Designing a minibinder for a Natrialbaceae PD(D/E)XK endonuclease domain

An exposed β-strand edge poses a twofold chemical problem: a binder must satisfy its backbone hydrogen bonds while fitting side chains to the mixture of nonpolar and charged groups on either side. Here the strand belongs to a PD(D/E)XK endonuclease domain-containing protein from Natrialbaceae, and its partner is an 83-residue minibinder. All structures and binding outcomes below are computer predictions, not measurements.

Target sequence: MSVADNADWGRTVETAACDRWPLEHVAGDDSPEWFDARTVAPIETPLASSPIAEEGTPVEVKACRRRYRGRYGRWWIRRENHERLLEAGGEYVLAVYDHAEGDVCRMALTSATTVDALVTSWWECGDGGRCADQYRQVPWTAAFDDLRGPGGR

Starting binder: PPGLMYVYDPATGEIRPSLPPGQTTRQALALLRRIRETARDEAAYRAARDALLEQWARQEPDDPVDESGLTPAEREFLRERRR

Predicted structure:
Amino acid sequence: MSVADNADWGRTVETAACDRWPLEHVAGDDSPEWFDARTVAPIETPLASSPIAEEGTPVEVKACRRRYRGRYGRWWIRRENHERLLEAGGEYVLAVYDHAEGDVCRMALTSATTVDALVTSWWECGDGGRCADQYRQVPWTAAFDDLRGPGGR
Amino acid sequence: PPGLMYVYDPATGEIRPSLPPGQTTRQALALLRRIRETARDEAAYRAARDALLEQWARQEPDDPVDESGLTPAEREFLRERRR
């Protein structure tokens, strides 16, 4: 997946997330680089007595393709950003889009703690010795089981 | 224990609670207890429980668990999954 393709869909998914939940995209010169949005009101659900997330909660929005070159898309998670989000009690929006259909297929709102359980190990960036940018690619099948289609697993 | 995911399907406009795939019976029971504790009323509890059951029932079953320490609601939850 090209960087340009990710950037275009990144903005599309961020817009969709901000339309669905009370989020404000964090832009501008002073924004922290470790999250994309924050809640501007509590995120509530009729299924619970307390909010899913309080106002002011940092939110990271991740998007990946449903399929790319015969494989399932993957969310790219940088360790340092993830750990900051965890410490802040932040949330993720995990999204899958279908580039060919031009649709966002699913978006999941979940805690950084939940995503931490999906990241089983960290991979090294570059030669690994002094690289501060450890990362993990998480396939969307770790979060959704109903988008695989015929022949997919 | 894993937390809930709140899954939005743009085609239906619905948000449903969900478990990540591959959750064990123990993790599903922990989530059921959390739904019981956080639901604002019985209708909300029942809706969340049924959505969880529907999603979890699509996953492959794991090994049986010891039911002797479970509440009647938890045993019924396991029974309904096996149906």
């Amino acid at each position: 997946m090209s960087v340009a393709d990710n950037a275009d869909w990144g903005r599309t998914v961020e817009t969709a997330a901000c339309d669905r939940w009370p989020l404000e995209h964090v832009a501008g010169d002073d924004s922290p680089e470790w999250f994309d949005a924050r809640t501007v009101a509590p995120i509530e659900t009729p299924l619970a007595s307390s909010p899913i997330a309080e106002e002011g909660t940092p939110v990271e929005v991740k998007a990946c393709r449903r399929r790319y070159r015969g494989r399932y898309g993957r969310w790219w998670i940088r360790r340092e950003n993830h750990e900051r989000l965890l410490e802040a009690g932040g949330e993720y929006v995990l999204a899958v889009y279908d580039h060919a259909e031009g649709d966002v297929c699913r978006m999941a709102l979940t805690s950084a703690t939940t995503v931490d359980a999906l990241v089983t190990s960290w991979w090294e960036c570059g030669d690994g010795g002094r690289c501060a940018d450890q990362y993990r690619q998480v396939p969307w099948t770790a979060a959704f089981d109903d988008l695989r289609g015929p022949g997919g697993r | 224990p894993p937390g809930l995911m709140y899954v939005y399907d743009p085609a239906t406009g619905e948000i449903r609670p969900s478990l990540p795939p591959g959750q064990t019976t123990r993790q599903a029971l922990a989530l059921l207890r959390r739904i019981r504790e956080t639901a604002r009323d019985e209708a909300a509890y029942r809706a969340a429980r049924d959505a969880l059951l529907e999603q979890w029932a699509r996953q492959e079953p794991d090994d049986p668990v010891d039911e002797s320490g479970l509440t009647p609601a938890e045993r019924e939850f396991l029974r309904e999954r096996r149906r």

The binder's first strand pairs with the target backbone at Met107 and Leu109. Around it, binder side chains meet the target's hydrophobic Trp21, Leu47 and Phe144 and its charged Arg20, Arg106 and Asp145. Each round mutates the baseline, meaning the best binder so far.

1. With p.Pro10Asn, predicted affinity is essentially unchanged. The loop proline rests against target Val104, whereas asparagine only grazes Val104 and Arg20. Next door, binder Asp9 loses its salt bridge to target Arg106, while binder Met5 takes over from Val7 against target Phe144. Either the lost contacts matter little or the rearrangement compensates. The starting design remains the baseline.

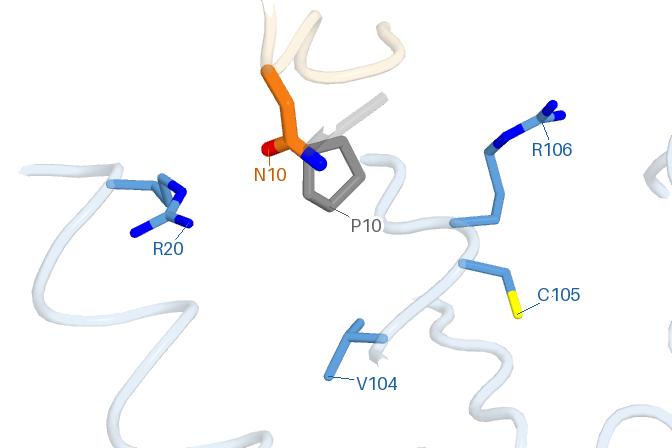
Binder p.Pro10Asn, with the old side chain gray, the new one orange, and target Arg20, Val104, Cys105 and Arg106 blue. Each close-up shows one of several predicted models, with close polar atoms joined by dashes; a bond that most other predictions lack is treated as absent in the text.

2. Pairing p.Tyr6His with p.Gly13Asp increases predicted affinity. Histidine preserves tyrosine's contact with target Ile52 and its backbone hydrogen bond to Leu109. In the second strand, aspartate just reaches target Arg20, where glycine has no steady partner, and binder Pro10 gains contact with target Cys105. Attraction to the arginine may help, but neither mutation is tested alone. Both enter the baseline.

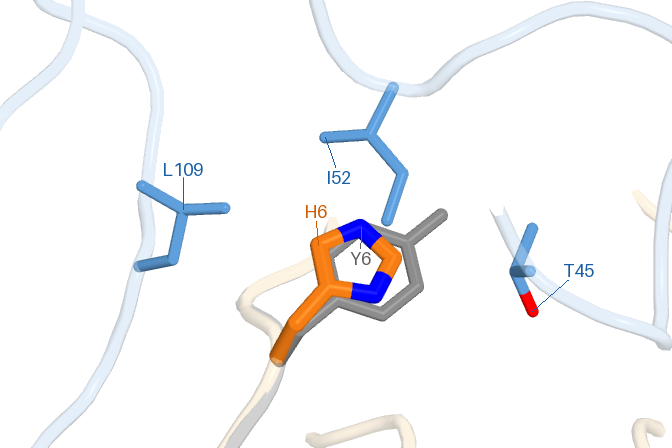
Binder p.Tyr6His beside target Thr45, Ile52 and Leu109.

3. After p.Val7Ala and p.Asp13Ile, predicted affinity is far lower. The binder cannot be placed reliably, so only the old contacts offer clues. Alanine would shorten the side chain that meets target Phe144, and isoleucine would remove the negative charge near target Arg20. Either could be costly, and neither is kept.

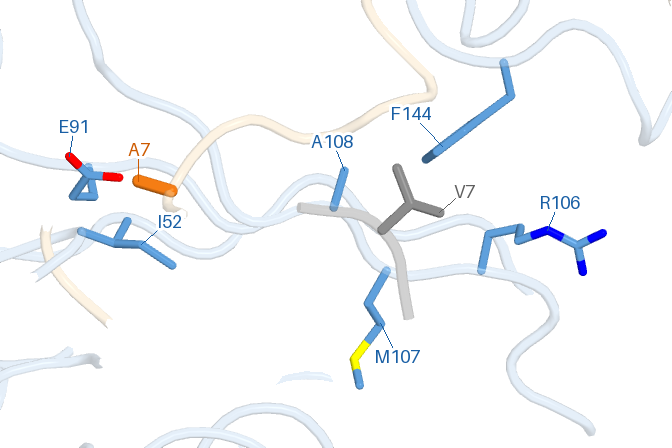
Binder p.Val7Ala, overlaid on the earlier pose, with target Arg106, Ala108 and Phe144.

4. The mutation p.Asp9Glu leaves predicted affinity about level. Glutamate, longer by one methylene, still lies against target Arg106 but forms no salt bridge. Binder Met5 and Val7 gain packing, while binder Arg40 loses a hydrogen bond. As in round 1, the ion pair appears replaceable. The baseline keeps aspartate.

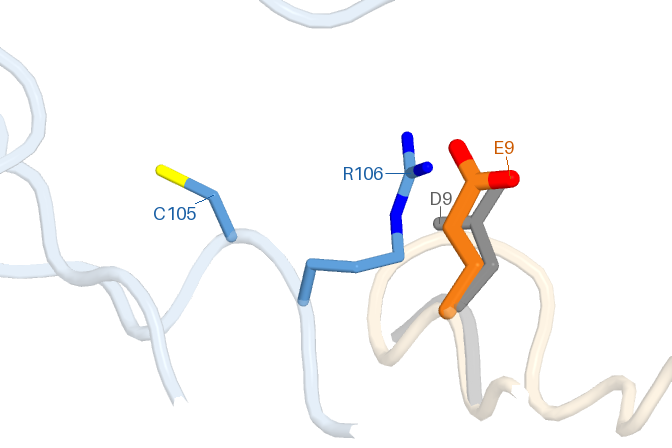
Binder p.Asp9Glu next to target Cys105 and Arg106.

5. With p.Pro21Val, predicted affinity is higher. Both loop residues sit against the target stretch from Ala142 to Asp145, but valine adds a backbone hydrogen bond with Ala142. Proline has no amide hydrogen to donate, so freeing the backbone nitrogen while keeping a compact nonpolar side chain plausibly explains the gain. Valine is carried forward.

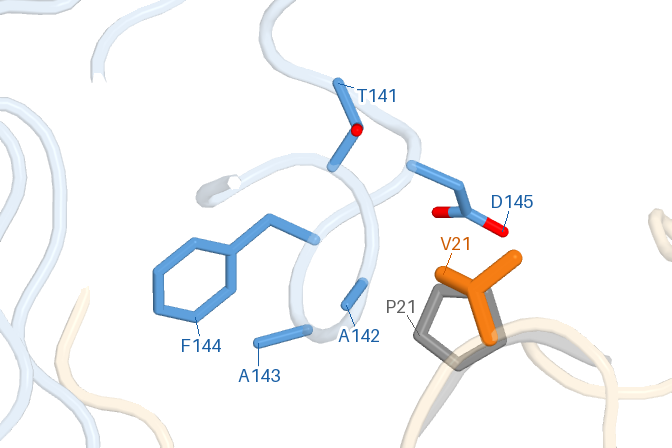
Binder p.Pro21Val along target residues Thr141 to Asp145.

6. Together, p.Pro2Asp, p.Tyr8His, p.Ala44Phe and p.Arg58Ile decrease predicted affinity sharply. No dependable model of the complex emerges. In the baseline, binder Tyr8 covers target Arg20, Trp21 and Met107, a surface that the smaller histidine may fill poorly. The other mutations put charge near target Ala117, add bulk at Leu47 and remove the salt-bridge partner of Asp145. The cause is unresolved, and all are discarded.

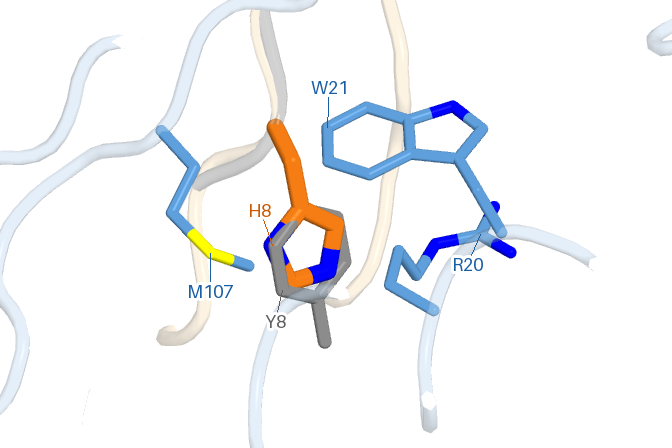
Binder p.Tyr8His with target Arg20, Trp21 and Met107.

7. For p.Tyr8Phe, p.Asp9Glu, p.Val21Ala and p.Arg58Tyr, predicted affinity is much lower. The binding geometry is again uncertain. Glutamate is tolerated alone, which casts suspicion on the lost tyrosine hydroxyl, the smaller loop residue, the missing positive charge opposite target Asp145, or some combination. The baseline stands.

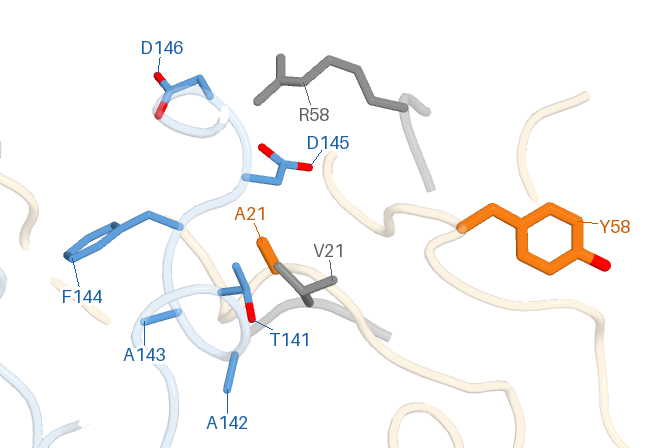
Binder p.Val21Ala and p.Arg58Tyr with target residues Thr141 to Asp146.

8. Combining p.Met5Leu, p.Asp9Lys, p.Arg40Met and p.Arg58Ala lowers predicted affinity. Leucine retains target Thr110 and Ala143 and adds Ala108. Lysine forms a salt bridge with target Asp146 but sits near the like charge of Arg106. Replacing the binder's arginines sacrifices hydrogen bonds to the target backbone at Thr45 and Ala48, plus the salt bridge to Asp145. The losses seem to outweigh the gains, and the set is dropped.

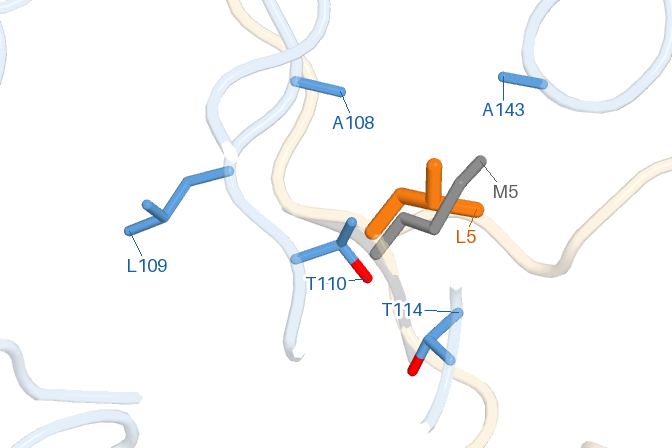
Binder p.Met5Leu among target Ala108, Thr110 and Ala143.

9. When p.Asp9Leu, p.Pro17Ala, p.Arg40Lys and p.Gln55Arg arrive together, predicted affinity decreases steeply. Without a trustworthy pose, the new contacts are unknown. Leucine cannot form an ion pair with target Arg106, alanine offers less surface to target Leu47, and lysine may not reproduce arginine's hydrogen bonds. Binder Gln55 only brushes target Asp145 in the baseline, which is retained.

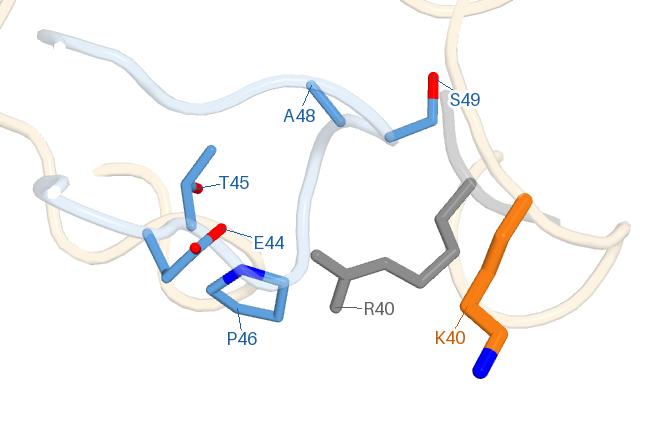
Binder p.Arg40Lys, superimposed on the earlier pose, near target Thr45, Pro46 and Ala48.

10. The set p.Leu4His, p.Met5Tyr, p.Tyr8Phe and p.Asp9Thr gives far lower predicted affinity. Local contacts do not explain this: the strand's backbone bonds survive, histidine reaches target Leu47, the new tyrosine adds Ala108 and Thr114, and threonine hydrogen-bonds to Arg106. Elsewhere, however, binder Pro2, Ile15 and Pro20 lose target Ala117, Trp21 and Leu118, respectively. The rebuilt strand may seat its surroundings less well, and it is not adopted.

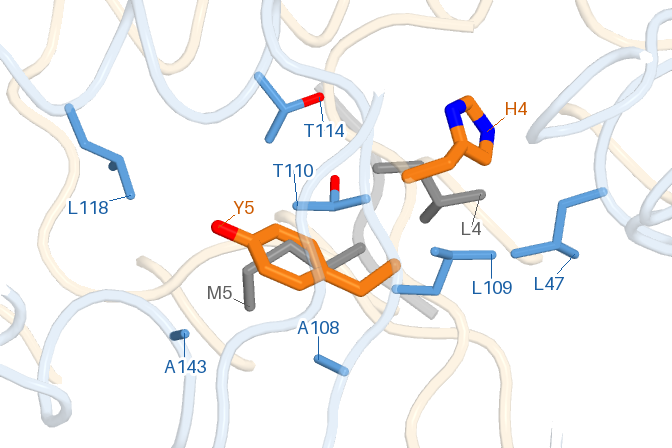
Binder p.Met5Tyr and p.Leu4His with target Leu47, Ala108, Thr110, Thr114 and Ala143.

11. On its own, p.Ala44Met decreases predicted affinity. This second-helix position keeps target Leu47 and gains Ala48, but binder Arg40 loses its packing against target Pro46 and its hydrogen bonds to the Thr45 and Ala48 backbone. The longer side chain probably displaces a useful neighbour, so a local gain becomes a net loss. Alanine stays.

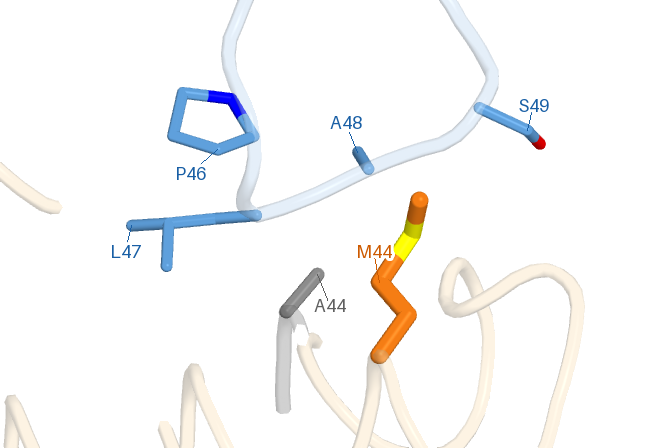
Binder p.Ala44Met facing target Pro46, Leu47, Ala48 and Ser49.

12. With p.Val7Thr and p.Pro20Glu, predicted affinity is greatly reduced. No convincing bound arrangement is found. Threonine resembles valine in shape but would bring a hydroxyl to target Phe144, while glutamate would put charge where proline meets target Leu118. Polarity at either hydrophobic contact could be responsible. Both mutations are rejected.

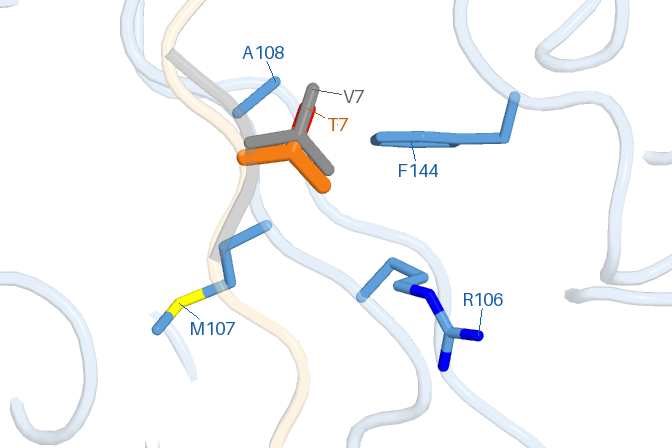
Binder p.Val7Thr with target Arg106, Met107, Ala108 and Phe144.

13. The single mutation p.Met5Val yields lower predicted affinity. Methionine spans target Thr110 and Ala143, whereas valine reaches only Thr110, and binder Val21 also loses target Asp145. Although valine generally suits β-strands, it appears too short here. The baseline keeps methionine.

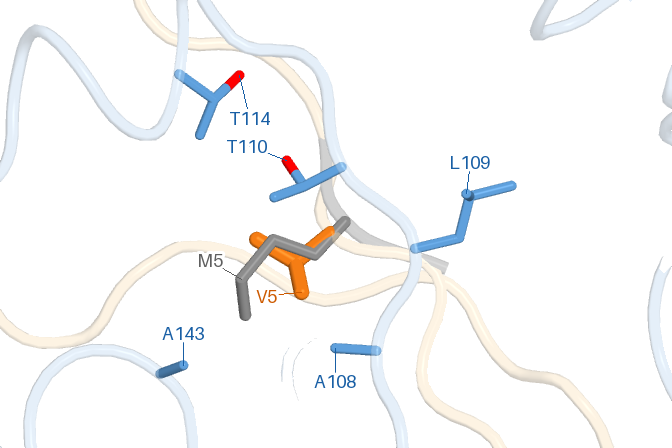
Binder p.Met5Val near target Ala108, Thr110 and Ala143.

14. Following p.Pro2His, predicted affinity decreases markedly. Near the binder's amino terminus, proline nestles against Ala117 in a target helix, while histidine only skims Thr114 and Ala117. So small a contact change hardly accounts for the effect; proline's restraint on the backbone may also matter. Proline is retained.

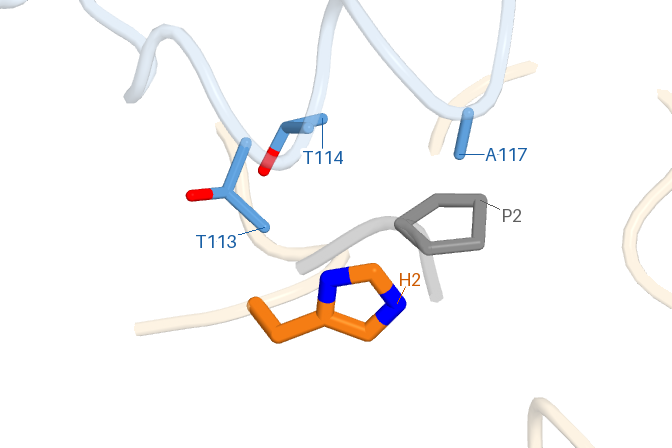
Binder p.Pro2His by target Thr113, Thr114 and Ala117, with the old binder overlaid on the new pose.

15. Introducing p.Met5Phe with p.Arg58Met makes predicted affinity much lower. Phenylalanine adds target Ala108 and Thr114 to the existing contacts, but the new methionine cannot replace arginine's salt bridge to target Asp145. Binder Pro2, Val21 and Arg40 also lose contacts. A rigid ring at position 5 may disturb the fit, as round 10 also suggests, though the lost charge confounds that reading. Neither mutation is kept.

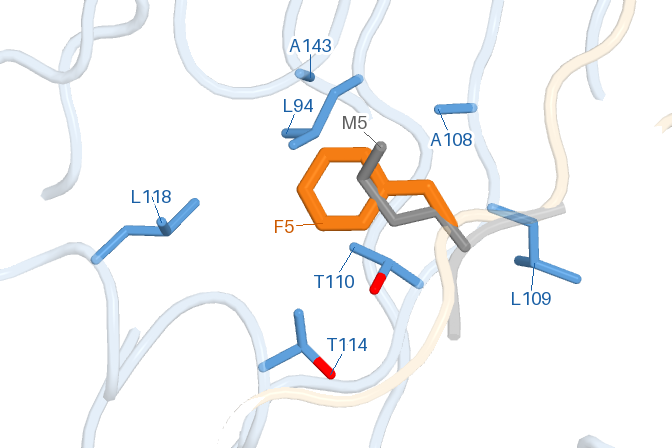
Binder p.Met5Phe among target Ala108, Thr110, Thr114 and Ala143.

16. With p.Pro17Val, p.Pro20Thr, p.Thr38Phe and p.Ala39His, predicted affinity increases greatly. The binder shifts on the target. In its second strand, valine contacts target Pro46 as well as Leu47, and threonine exchanges proline's contact with target Leu118 for a hydrogen bond to the Ala142 backbone, which binder Val21 releases. Phenylalanine and histidine find no steady partners, and the backbone bond to target Ser49 disappears. Binder His6 gains target Trp21 and Thr45, while binder Pro2 moves from target Ala117 to Thr113. Removing the strand prolines may permit a better fit, but no single mutation can be credited. All four are accepted.

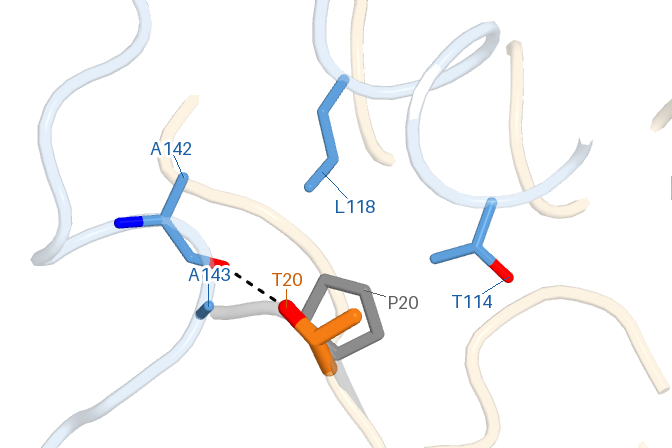
Binder p.Pro20Thr with target Thr114, Leu118, Ala142 and Ala143.

The best design carries p.Tyr6His, p.Gly13Asp, p.Pro17Val, p.Pro20Thr, p.Pro21Val, p.Thr38Phe and p.Ala39His. Its interface is modelled with confidence, and its predicted affinity is far higher than that of the starting binder.

Final binder: PPGLMHVYDPATDEIRVSLTVGQTTRQALALLRRIREFHRDEAAYRAARDALLEQWARQEPDDPVDESGLTPAEREFLRERRR

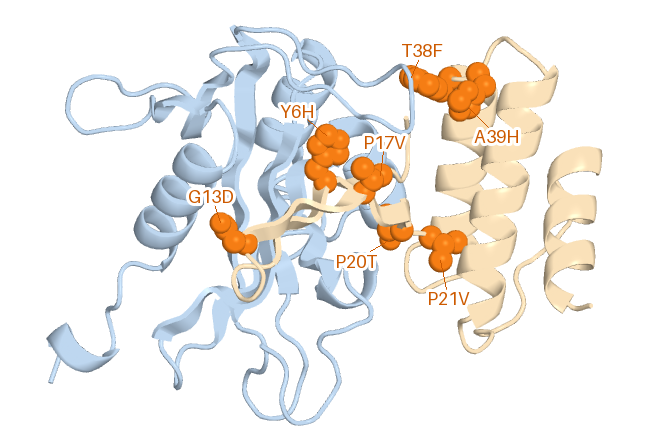
The whole final complex, with the target pale blue, the binder pale orange and side chains that differ from the start as orange spheres.

The predictions favor a binder strand hydrogen-bonded to target Met107, Leu109 and Thr110 and preceded by a rigid Pro2. Along it, they favor a long, flexible Met5 reaching target Ala143, a nonpolar Val7 against target Phe144, and aromatic His6 and Tyr8 beside target Trp21, although positions 6 to 8 are tested only in combinations. Binder Asp9 and Asp13 complement target Arg106 and Arg20, with the former bridge apparently dispensable. In the second strand, binder Val17 suits target Pro46 and Leu47, and binder Thr20 supplies a hydrogen bond to the target's Ala142 backbone.

In the final pose, the binder's first helix also contributes, with Ala30 and Leu31 against target Ala117 and binder Arg34 paired with target Asp116. Binder Val21, Arg40, Ala44 and Arg58 no longer feature, so their lessons probably apply to the earlier pose. The predictions disfavor histidine at binder position 2, valine at 5 and, in that earlier pose, methionine at 44. Less certainly, they argue against aromatic rings at position 5 and smaller or more polar side chains at position 7.